Mutating an antibody Fv against a bacterial nucleoid-associated protein

The starting design is an antibody Fv that sits across an acidic helical face and a neighbouring glycine-rich loop of HMPREF0863_00316, a nucleoid-associated protein from Bacillota. However plausible they seem, all structures and binding effects here are computed, not measured.

Target: MNMQSLLKQAQKMQKELAKAEELLNKQTYDSTMGGGVVKVTVKGSMEIETICIDEALLEKDGKEDLEEMLKSAINDALSKAVKDKEQKMNALTGGVKMPGGF

Starting design: VH: QVQLVQSGAEVKKPGSSVKVSCKASGGTSSRFVIGWVRQAPGQGLEWVGSVNVNRGTANYARKFQGRVTITADKSSNIAYMELTSLRFEDTAVYYCARRLFYLTPYGRYSFSFAFAVWGQGTTVTVSS VL: QSALTQPPSASGSPGQSVTISCTGTYNDIGRYADVSWYQQHAGKVPKLMIFEDSKRPSGVPDRFSGSKSGNTASLTVSGLQAEDEADYYCSSFEFRKREFVFGGGTKLTVL

Folding the sequences together gives this model.
């Protein structure tokens, strides 16, 4: 394999990894608490897309349960996103370092 | 693992009060919710109330509102249920139980509205 | 009064499947995936068998399964064994009232 051919392979892989990351950043991940009373959706970019809270939790004495459920749902959704992105990027490279940028 | 050990059997007269204790051992101090569930002889399970041990906040079944007080001592990990103005129909086994707390596949702790660990039960008999 | 209705009894022969129903309303079991099931042998403490409609705690055999359709939850015991003879209770949490609710219980007999 000559140097010019190796450089083109590295550039192609770099473009494919950037494209894959861009698609993964748009991917959504959700988590629920209370069997759906709290729902959180985050993006692979680690931004929260939606928070849905059932009105049954907006009762007078529900503050502490709401706080605990939101914290758990948000953290779990973010962990799903991290794990999925890591697994998919690792599968694309096979865990092998690619030659650096040219 | 968490174990729940309850205080011993009680025999009480109508109109008196009973206070049952539930000590949690082998667990951490985080996210303990202790519920109290009773079972009259030959009958089903009935929720009495619960306490969040860490926050000290309690909620009660409407049926018992005004006669039950559920408390917790965070430093000792002991929950208490006190039932006042006892009646013959309060004769039951009183269980404490811990709300389910578990690790998700994604490495985060979560909880469910279910009772995973149960104490041995405390028999309360109301008779004259 | 129980908000959750169970048949008072169920039976089956060894190796068969038995399904126990638990019927409530939209607001106590139909709306959320929060039904739990408990097994209680005579003279023993309850044991959690199913939570969040269909999840099994560690150590519960996979022949115990839970499902829900509309306002009715179901516990199915497959490959029925003599040791499965017990009382079974469903439960849910009514979020608006912040109360746990139990069904009346079902006595499962293995013939």
């Amino acid at each position: 394999m000559n140097m010019q051919s190796l450089l083109k392979q590295a550039q192609k892989m770099q473009k494919e990894l950037a494209k894959a990351e861009e698609l993964l950043n748009k991917q959504t991940y959700d988590s629920t608490m209370g069997g759906g009373v709290v729902k959180v959706t985050v993006k692979g970019s680690m931004e929260i897309e939606t928070i849905c809270i059932d009105e049954a939790l907006l009762e007078k004495d529900g503050k502490e349960d709401l706080e605990e459920m939101l914290k758990s749902a948000i953290n779990d959704a973010l962990s799903k996103a991290v794990k999925d992105k890591e697994q998919k990027m690792n599968a694309l490279t096979g865990g092998v370092k690619m030659p650096g940028g040219f | 693992q968490v174990q729940l050990v309850q205080s011993g059997a009680e025999v009480k007269k109508p109109g008196s009060s009973v206070k049952v204790s539930c000590k949690a051992s082998g667990g951490t101090s985080s996210r303990f919710v202790i519920g109290w569930v009773r079972q009259a002889p030959g009958q089903g399970l009935e929720w009495v109330g619960s306490v969040n041990v860490n926050r000290g906040t309690a909620n009660y079944a409407r049926k018992f509102q005004g006669r039950v007080t559920i408390t917790a001592d965070k430093s000792s990990n002991i929950a208490y249920m006190e039932l006042t103005s006892l009646r013959f129909e309060d004769t039951a086994v009183y269980y404490c139980a811990r709300r389910l707390f578990y690790l998700t596949p994604y490495g985060r702790y979560s909880f469910s509205f279910a009772f995973a660990v149960w104490g041995q039960g405390t028999t309360v008999t109301v008779s004259s | 009064q129980s908000a959750l209705t169970q048949p008072p009894s169920a039976s089956g022969s060894p190796g068969q499947s038995v399904t126990i129903s638990c019927t409530g309303t939209y607001n106590d079991i139909g709306r959320y995936a929060d039904v739990s099931w408990y097994q209680q042998h005579a003279g023993k403490v309850p044991k959690l068998m199913i939570f969040e409609d269909s999840k099994r705690p560690s150590g519960v055999p996979d022949r115990f399964s839970g499902s829900k359709s509309g306002n009715t939850a179901s516990l199915t015991v497959s490959g029925l064994q003599a040791e499965d003879e017990a009382d079974y209770y469903c439960s849910s949490f009514e979020f608006r009232k912040r109360e746990f609710v139990f069904g009346g219980g079902t006595k499962l007999t293995v013939l």

Binder residues are marked HC (heavy chain) or LC (light chain), and numbering is sequential along each chain. HC R55, HC R99, LC R31, LC R96 and LC R98 form salt bridges with target carboxylates. In CDR-H3, HC F111 and HC F113 meet target M69, while HC Y106 lies against target S79, K80 and K83. The light chain covers target G34 to V37.

The first candidate, HC R108->V + HC S110->A + LC F95->L, is predicted to improve binding. The valine gives up arginine's hydrogen bond to target S79 but adds S72 and D76 to the contact with N75. The alanine settles against target M33, which serine only grazed. In CDR-L3, the leucine keeps target V37 and exchanges G34 for D54 and A56. Compact nonpolar side chains may fit better here, and the three together make the current lead.

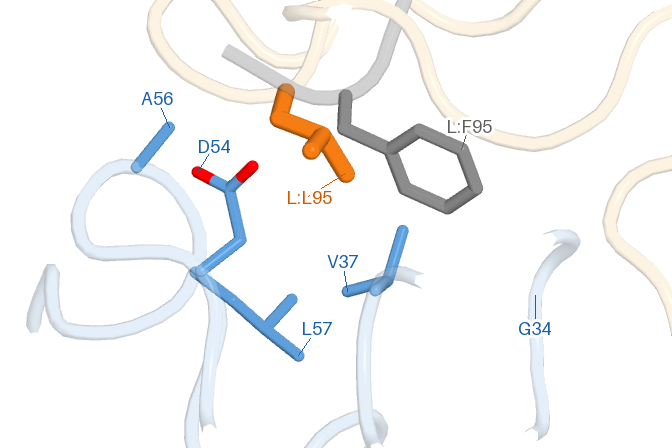
LC F95->L beside target G34, V37, D54 and A56, with the old side chain gray, the new one orange and target residues blue. These views use one predicted model apiece and draw its polar contacts as dashes; the text counts only contacts that most of the models share.

For HC Y106->K + HC F111->Y, the predicted effect is strongly negative. Lysine retains only K80 of tyrosine's three target partners and brings positive charge to a lysine-bearing stretch. HC Y111 stays against target D65 and E68 but loses M69. Either loss of packing could be responsible.

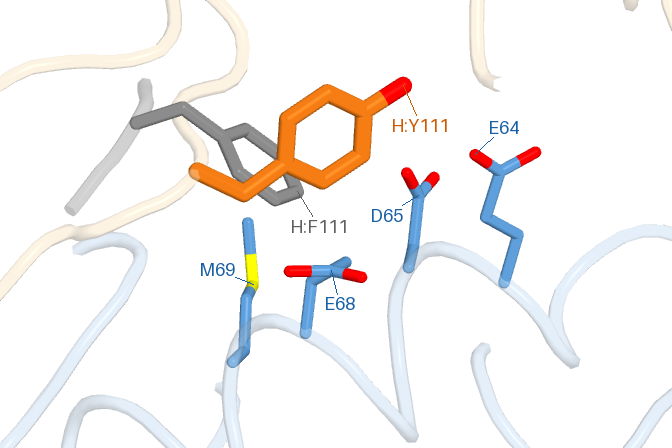
HC F111->Y with target E64, D65, E68 and M69.

HC N52->R + HC Y109->P is predicted to improve binding. In CDR-H2, asparagine scarcely reached target E64, whereas the longer, positive arginine forms salt bridges with E64 and D65. Proline preserves the backbone hydrogen bond to target S72. The new charge pairs are the likelier explanation, though their effect is not isolated. Both mutations join the current lead.

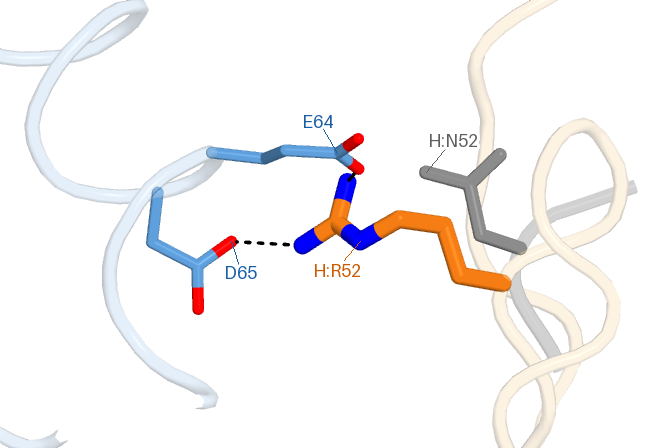
HC N52->R with target E64 and D65.

Next, HC A110->Y + LC E52->K is predicted to impair binding. The tyrosine keeps target M33 and adds a hydrogen bond to the G35 backbone, but the lysine in CDR-L2 loses glutamate's contact with target G35. That loss, or the bulk of the ring, may outweigh the new bond.

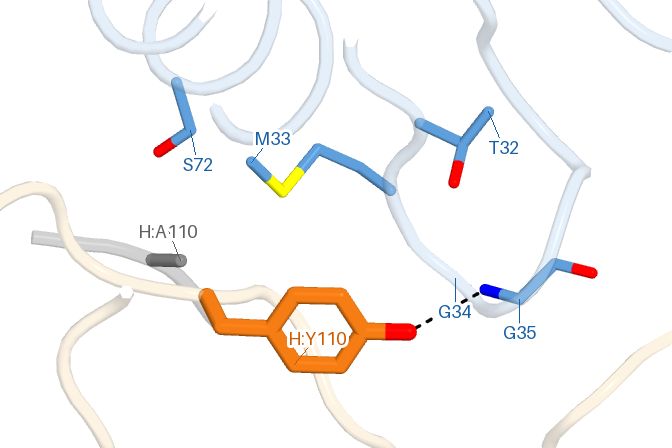
HC A110->Y near target M33, G34 and G35.

The predicted effect of HC R31->Y + HC R52->Y + HC T104->R is negative. The tyrosines, in CDR-H1 and CDR-H2, replace salt bridges to target E68, E64 and D65 with packing and hydrogen bonds. HC R104 turns threonine's hydrogen bond to target D76 into a salt bridge and reaches target S31 to M33. Those gains apparently do not repay removing two positive charges from the acidic patch.

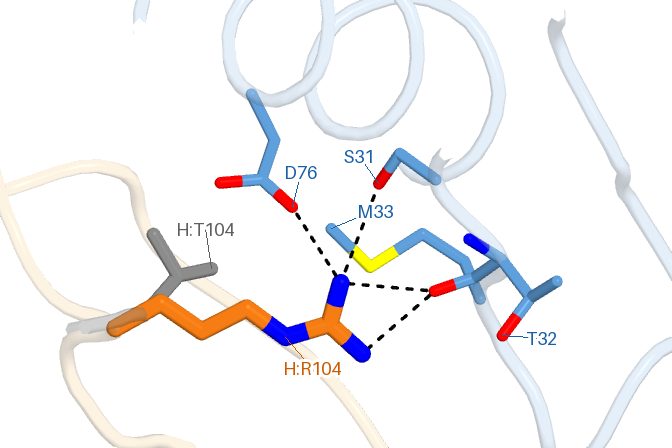
HC T104->R with target S31, T32, M33 and D76.

HC A110->H + LC A33->Y is predicted to impair binding severely. Histidine touches target M33 as alanine did. In CDR-L1, the tyrosine replaces a glancing contact with packing along target G35 to V37 and a hydrogen bond to D54. These added contacts do not explain the result, although larger residues may be hard to accommodate beside this loop.

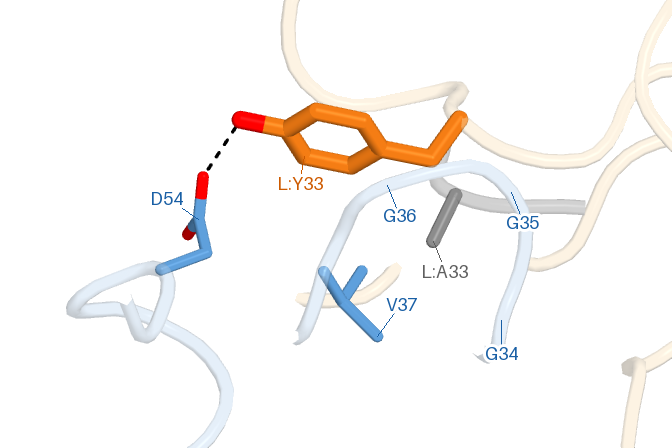
LC A33->Y with target G34 to V37 and D54.

With HC P109->Y + LC A33->S, predicted binding is essentially unchanged. The restored tyrosine makes the same backbone hydrogen bond to target S72, suggesting that the side chain matters little there. The serine lies closer to target G35 than alanine did and bonds with it backbone to backbone. The current lead stays as it is.

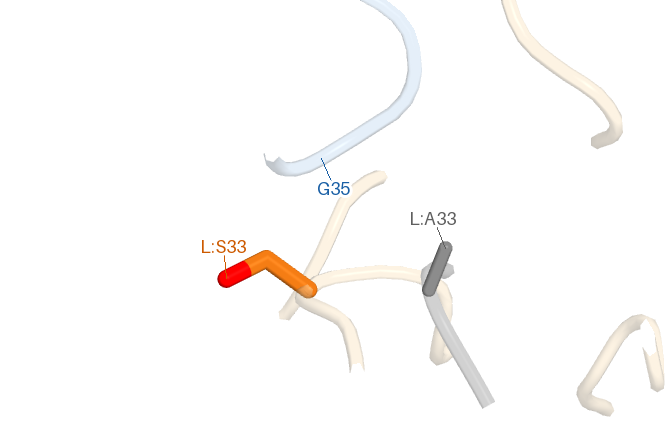
LC A33->S beside target G35, with the old binder laid onto the new pose.

A large negative effect is predicted for HC Y106->D + HC A110->V. Aspartate gains a salt bridge with target K83 but gives up the ring's packing against K80 and K83. Valine maintains the contact with target M33, while nearby HC T104 loses its hold on target D76. A charge pair seems a poor substitute for a broad aromatic surface, though valine may share the blame.

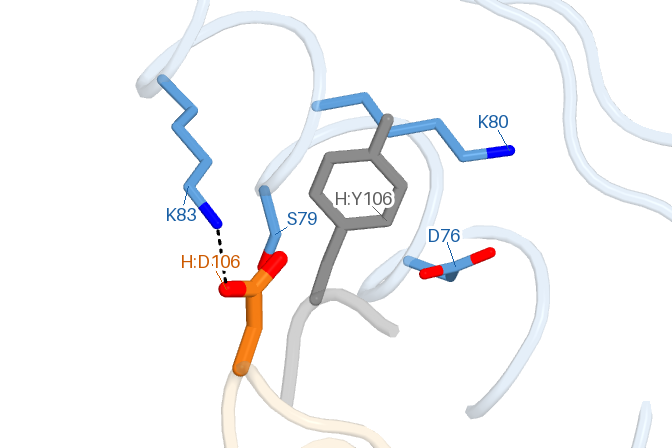
HC Y106->D with target D76, S79, K80 and K83.

HC Y102->S + HC Y106->M + LC D34->G is predicted to impair binding. Serine loses a faint contact with target M33, and HC A110 also leaves that residue. Methionine keeps target S79, K80 and K83 and adds D76, while glycine, like aspartate, only brushes the target loop. The cost may lie in uncovering target M33 or in replacing a rigid ring with a flexible chain.

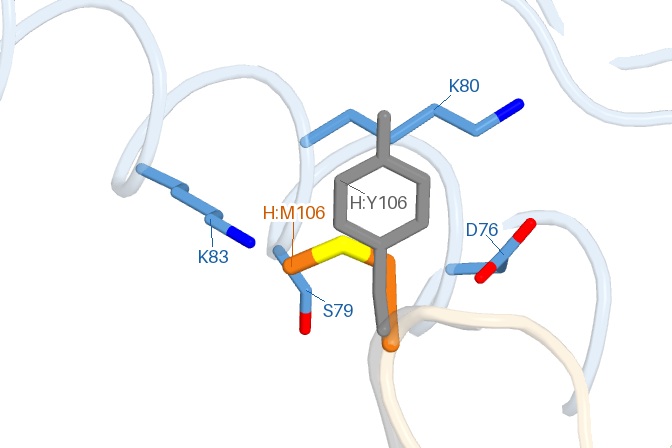
HC Y106->M with target D76, S79, K80 and K83.

For HC F113->M + LC R98->V, the predicted effect is sharply negative. Methionine preserves the contact with target M69 and also meets D65. Valine still touches target D61 but cannot make arginine's salt bridge to D65. That missing charge pair is the most visible suspect, although the lost ring may also matter.

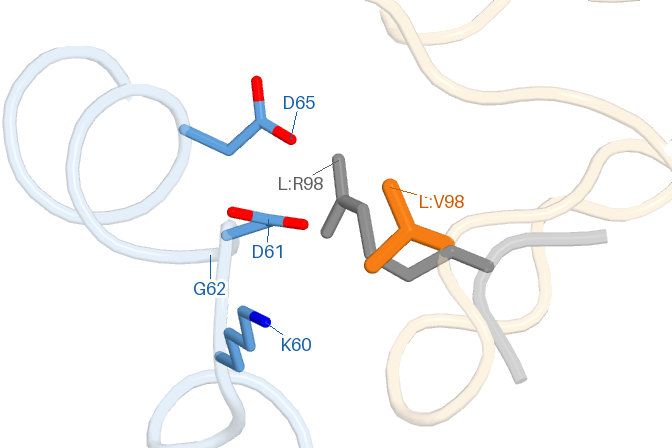
LC R98->V with target K60, D61, G62 and D65.

The candidate HC R99->K + HC V108->Y + LC L95->V is predicted to impair binding. Lysine drops the salt bridge to target D65, while tyrosine keeps valine's partners and adds a hydrogen bond to target S79. LC V95, shorter than leucine, hardly reaches target V37 and A56. Elsewhere, HC A110 and HC F113 part from target M33 and M69 respectively, so weakened hydrophobic packing is a plausible cause.

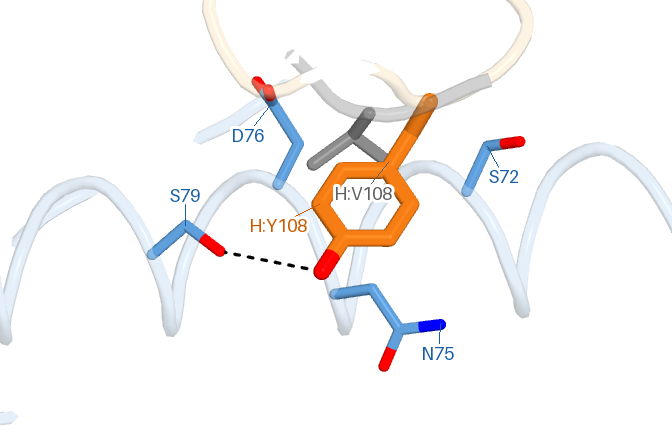
HC V108->Y with target S72, N75, D76 and S79.

HC V108->S + LC E52->Y + LC R96->W has a strongly negative predicted effect. Serine hydrogen-bonds to the backbone of target D76 but relinquishes S72 and N75. Tyrosine only skims target G35, where glutamate made steady contact. Tryptophan spreads over target E55, A56 and E59 at the price of the E59 salt bridge. Each mutation sacrifices something, and all may contribute.

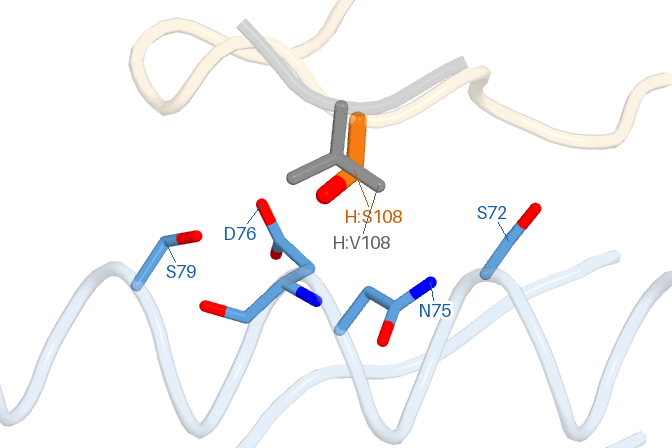
HC V108->S with target S72, N75, D76 and S79.

Introducing two methionines, HC V108->M + HC F111->M, is predicted to impair binding greatly. The first shifts its contacts along the helix, losing target S72 and gaining S79. The second touches target E68, as phenylalanine does in the current lead. Such small contact changes do not explain so large a drop, and side-chain shape or rigidity may be involved.

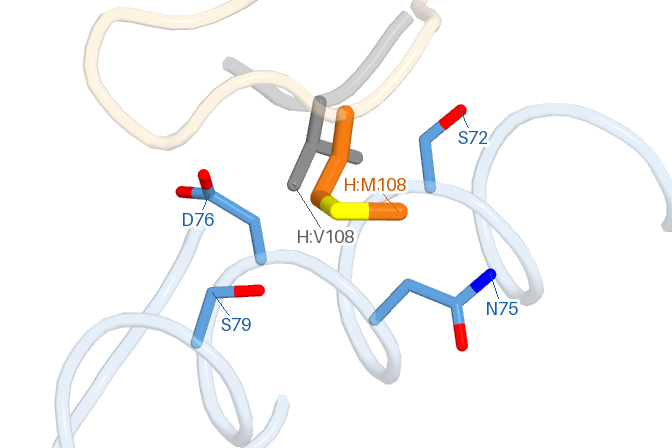
HC V108->M with target S72, N75, D76 and S79.

For HC R99->F + LC F100->Y, the predicted effect is positive. Phenylalanine removes a CDR-H3 salt bridge to target D65 and makes no lasting target contact, and neither ring at LC position 100, in CDR-L3, makes one either. Meanwhile HC R31 gains packing against target E64 and a salt bridge to E67, and HC R52 gains a bridge to target D61. The benefit may therefore be indirect, through a repositioning of the loops. Both mutations enter the current lead.

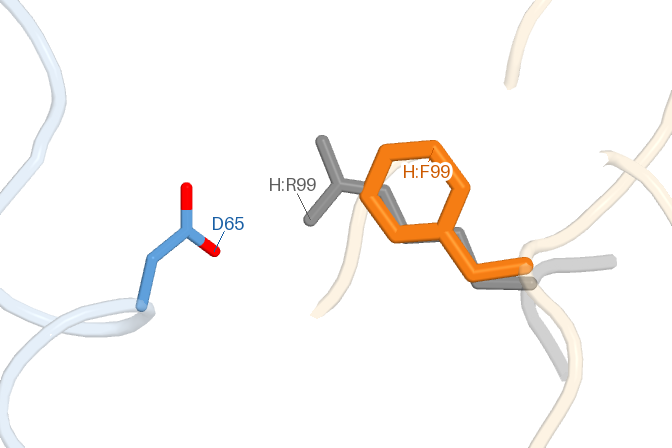
HC R99->F with target D65.

HC Y106->D + HC P109->Y + LC D34->F is predicted to impair binding severely. Aspartate trades much of tyrosine's packing for backbone hydrogen bonds and a salt bridge to target K83, and it sits near the like-charged target D76. HC Y109 keeps the bond to target S72. Phenylalanine firms up a faint contact with target G34, but LC E52 loses target G35. Lost packing and charge repulsion are both plausible causes.

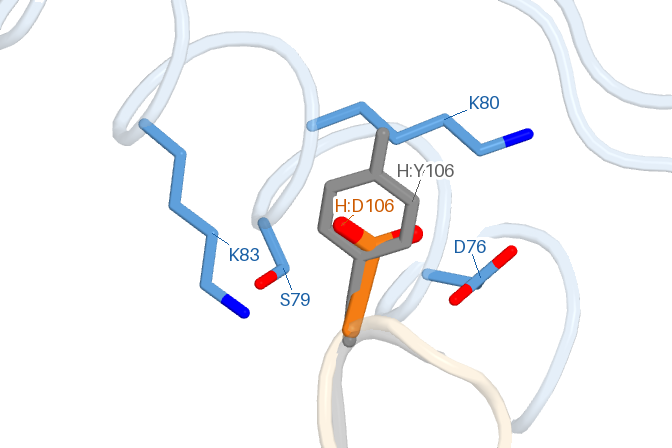
HC Y106->D among target D76, S79, K80 and K83.

The predicted effect of HC F111->L + HC F113->L + LC D34->L is strongly negative. Both phenylalanines lay against target D65 and M69, with HC F111 also reaching target E68. Now HC L111 has no stable contact, and HC L113 keeps only target M69. LC L34 moves onto target G34, but HC R31 and HC R52 lose their bridges to target E67 and D61. Leucines seem too small to fill the centre of this interface.

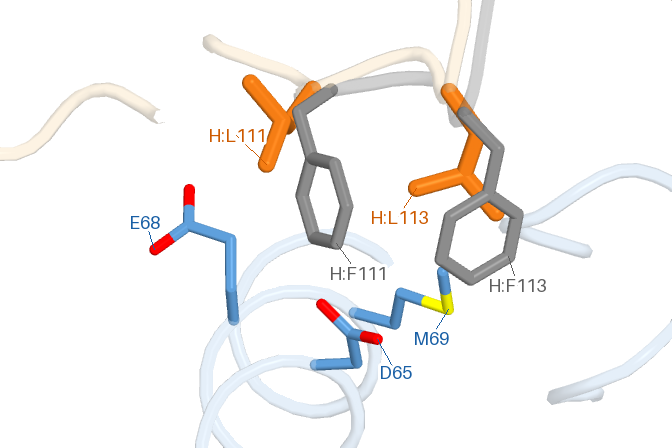
HC F111->L + HC F113->L with target D65, E68 and M69.

The best design overall carries HC N52->R + HC R99->F + HC R108->V + HC Y109->P + HC S110->A + LC F95->L + LC F100->Y. It is predicted to bind far better than the starting design, and its interface is modelled with confidence.

Final design: VH: QVQLVQSGAEVKKPGSSVKVSCKASGGTSSRFVIGWVRQAPGQGLEWVGSVRVNRGTANYARKFQGRVTITADKSSNIAYMELTSLRFEDTAVYYCARFLFYLTPYGVPAFSFAFAVWGQGTTVTVSS VL: QSALTQPPSASGSPGQSVTISCTGTYNDIGRYADVSWYQQHAGKVPKLMIFEDSKRPSGVPDRFSGSKSGNTASLTVSGLQAEDEADYYCSSFELRKREYVFGGGTKLTVL

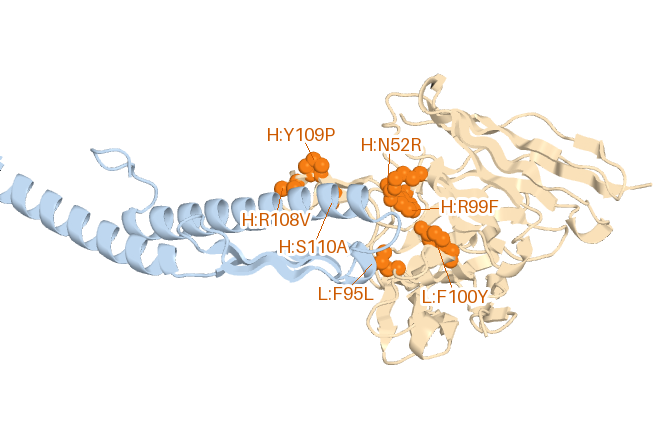
The whole final complex, with the target pale blue, the binder pale orange and side chains that differ from the start as orange spheres.

Because mutations always came in groups, the preferences at single positions are inferences. Against target D61, E64, D65 and E67, the predictions favor arginines at HC 31, HC 52, HC 55 and LC 98, although the one at HC 99 is dispensable. They favor phenylalanines at HC 111 and HC 113 over target M69, and tyrosine at HC 106 along target S79, K80 and K83. Modest nonpolar residues suit three further sites: HC V108 on the target helix, HC A110 on target M33 and LC L95 by target V37 and A56. HC T104, the backbone of HC P109 and LC E52 supply hydrogen bonds to target D76, S72 and G35 respectively.

The predictions disfavor replacing those three aromatic residues, removing arginines that grip the acidic patch, and adding bulk at HC 110, LC 33 or LC 34 beside the target's glycine-rich loop, even when the change offers a new hydrogen bond or salt bridge.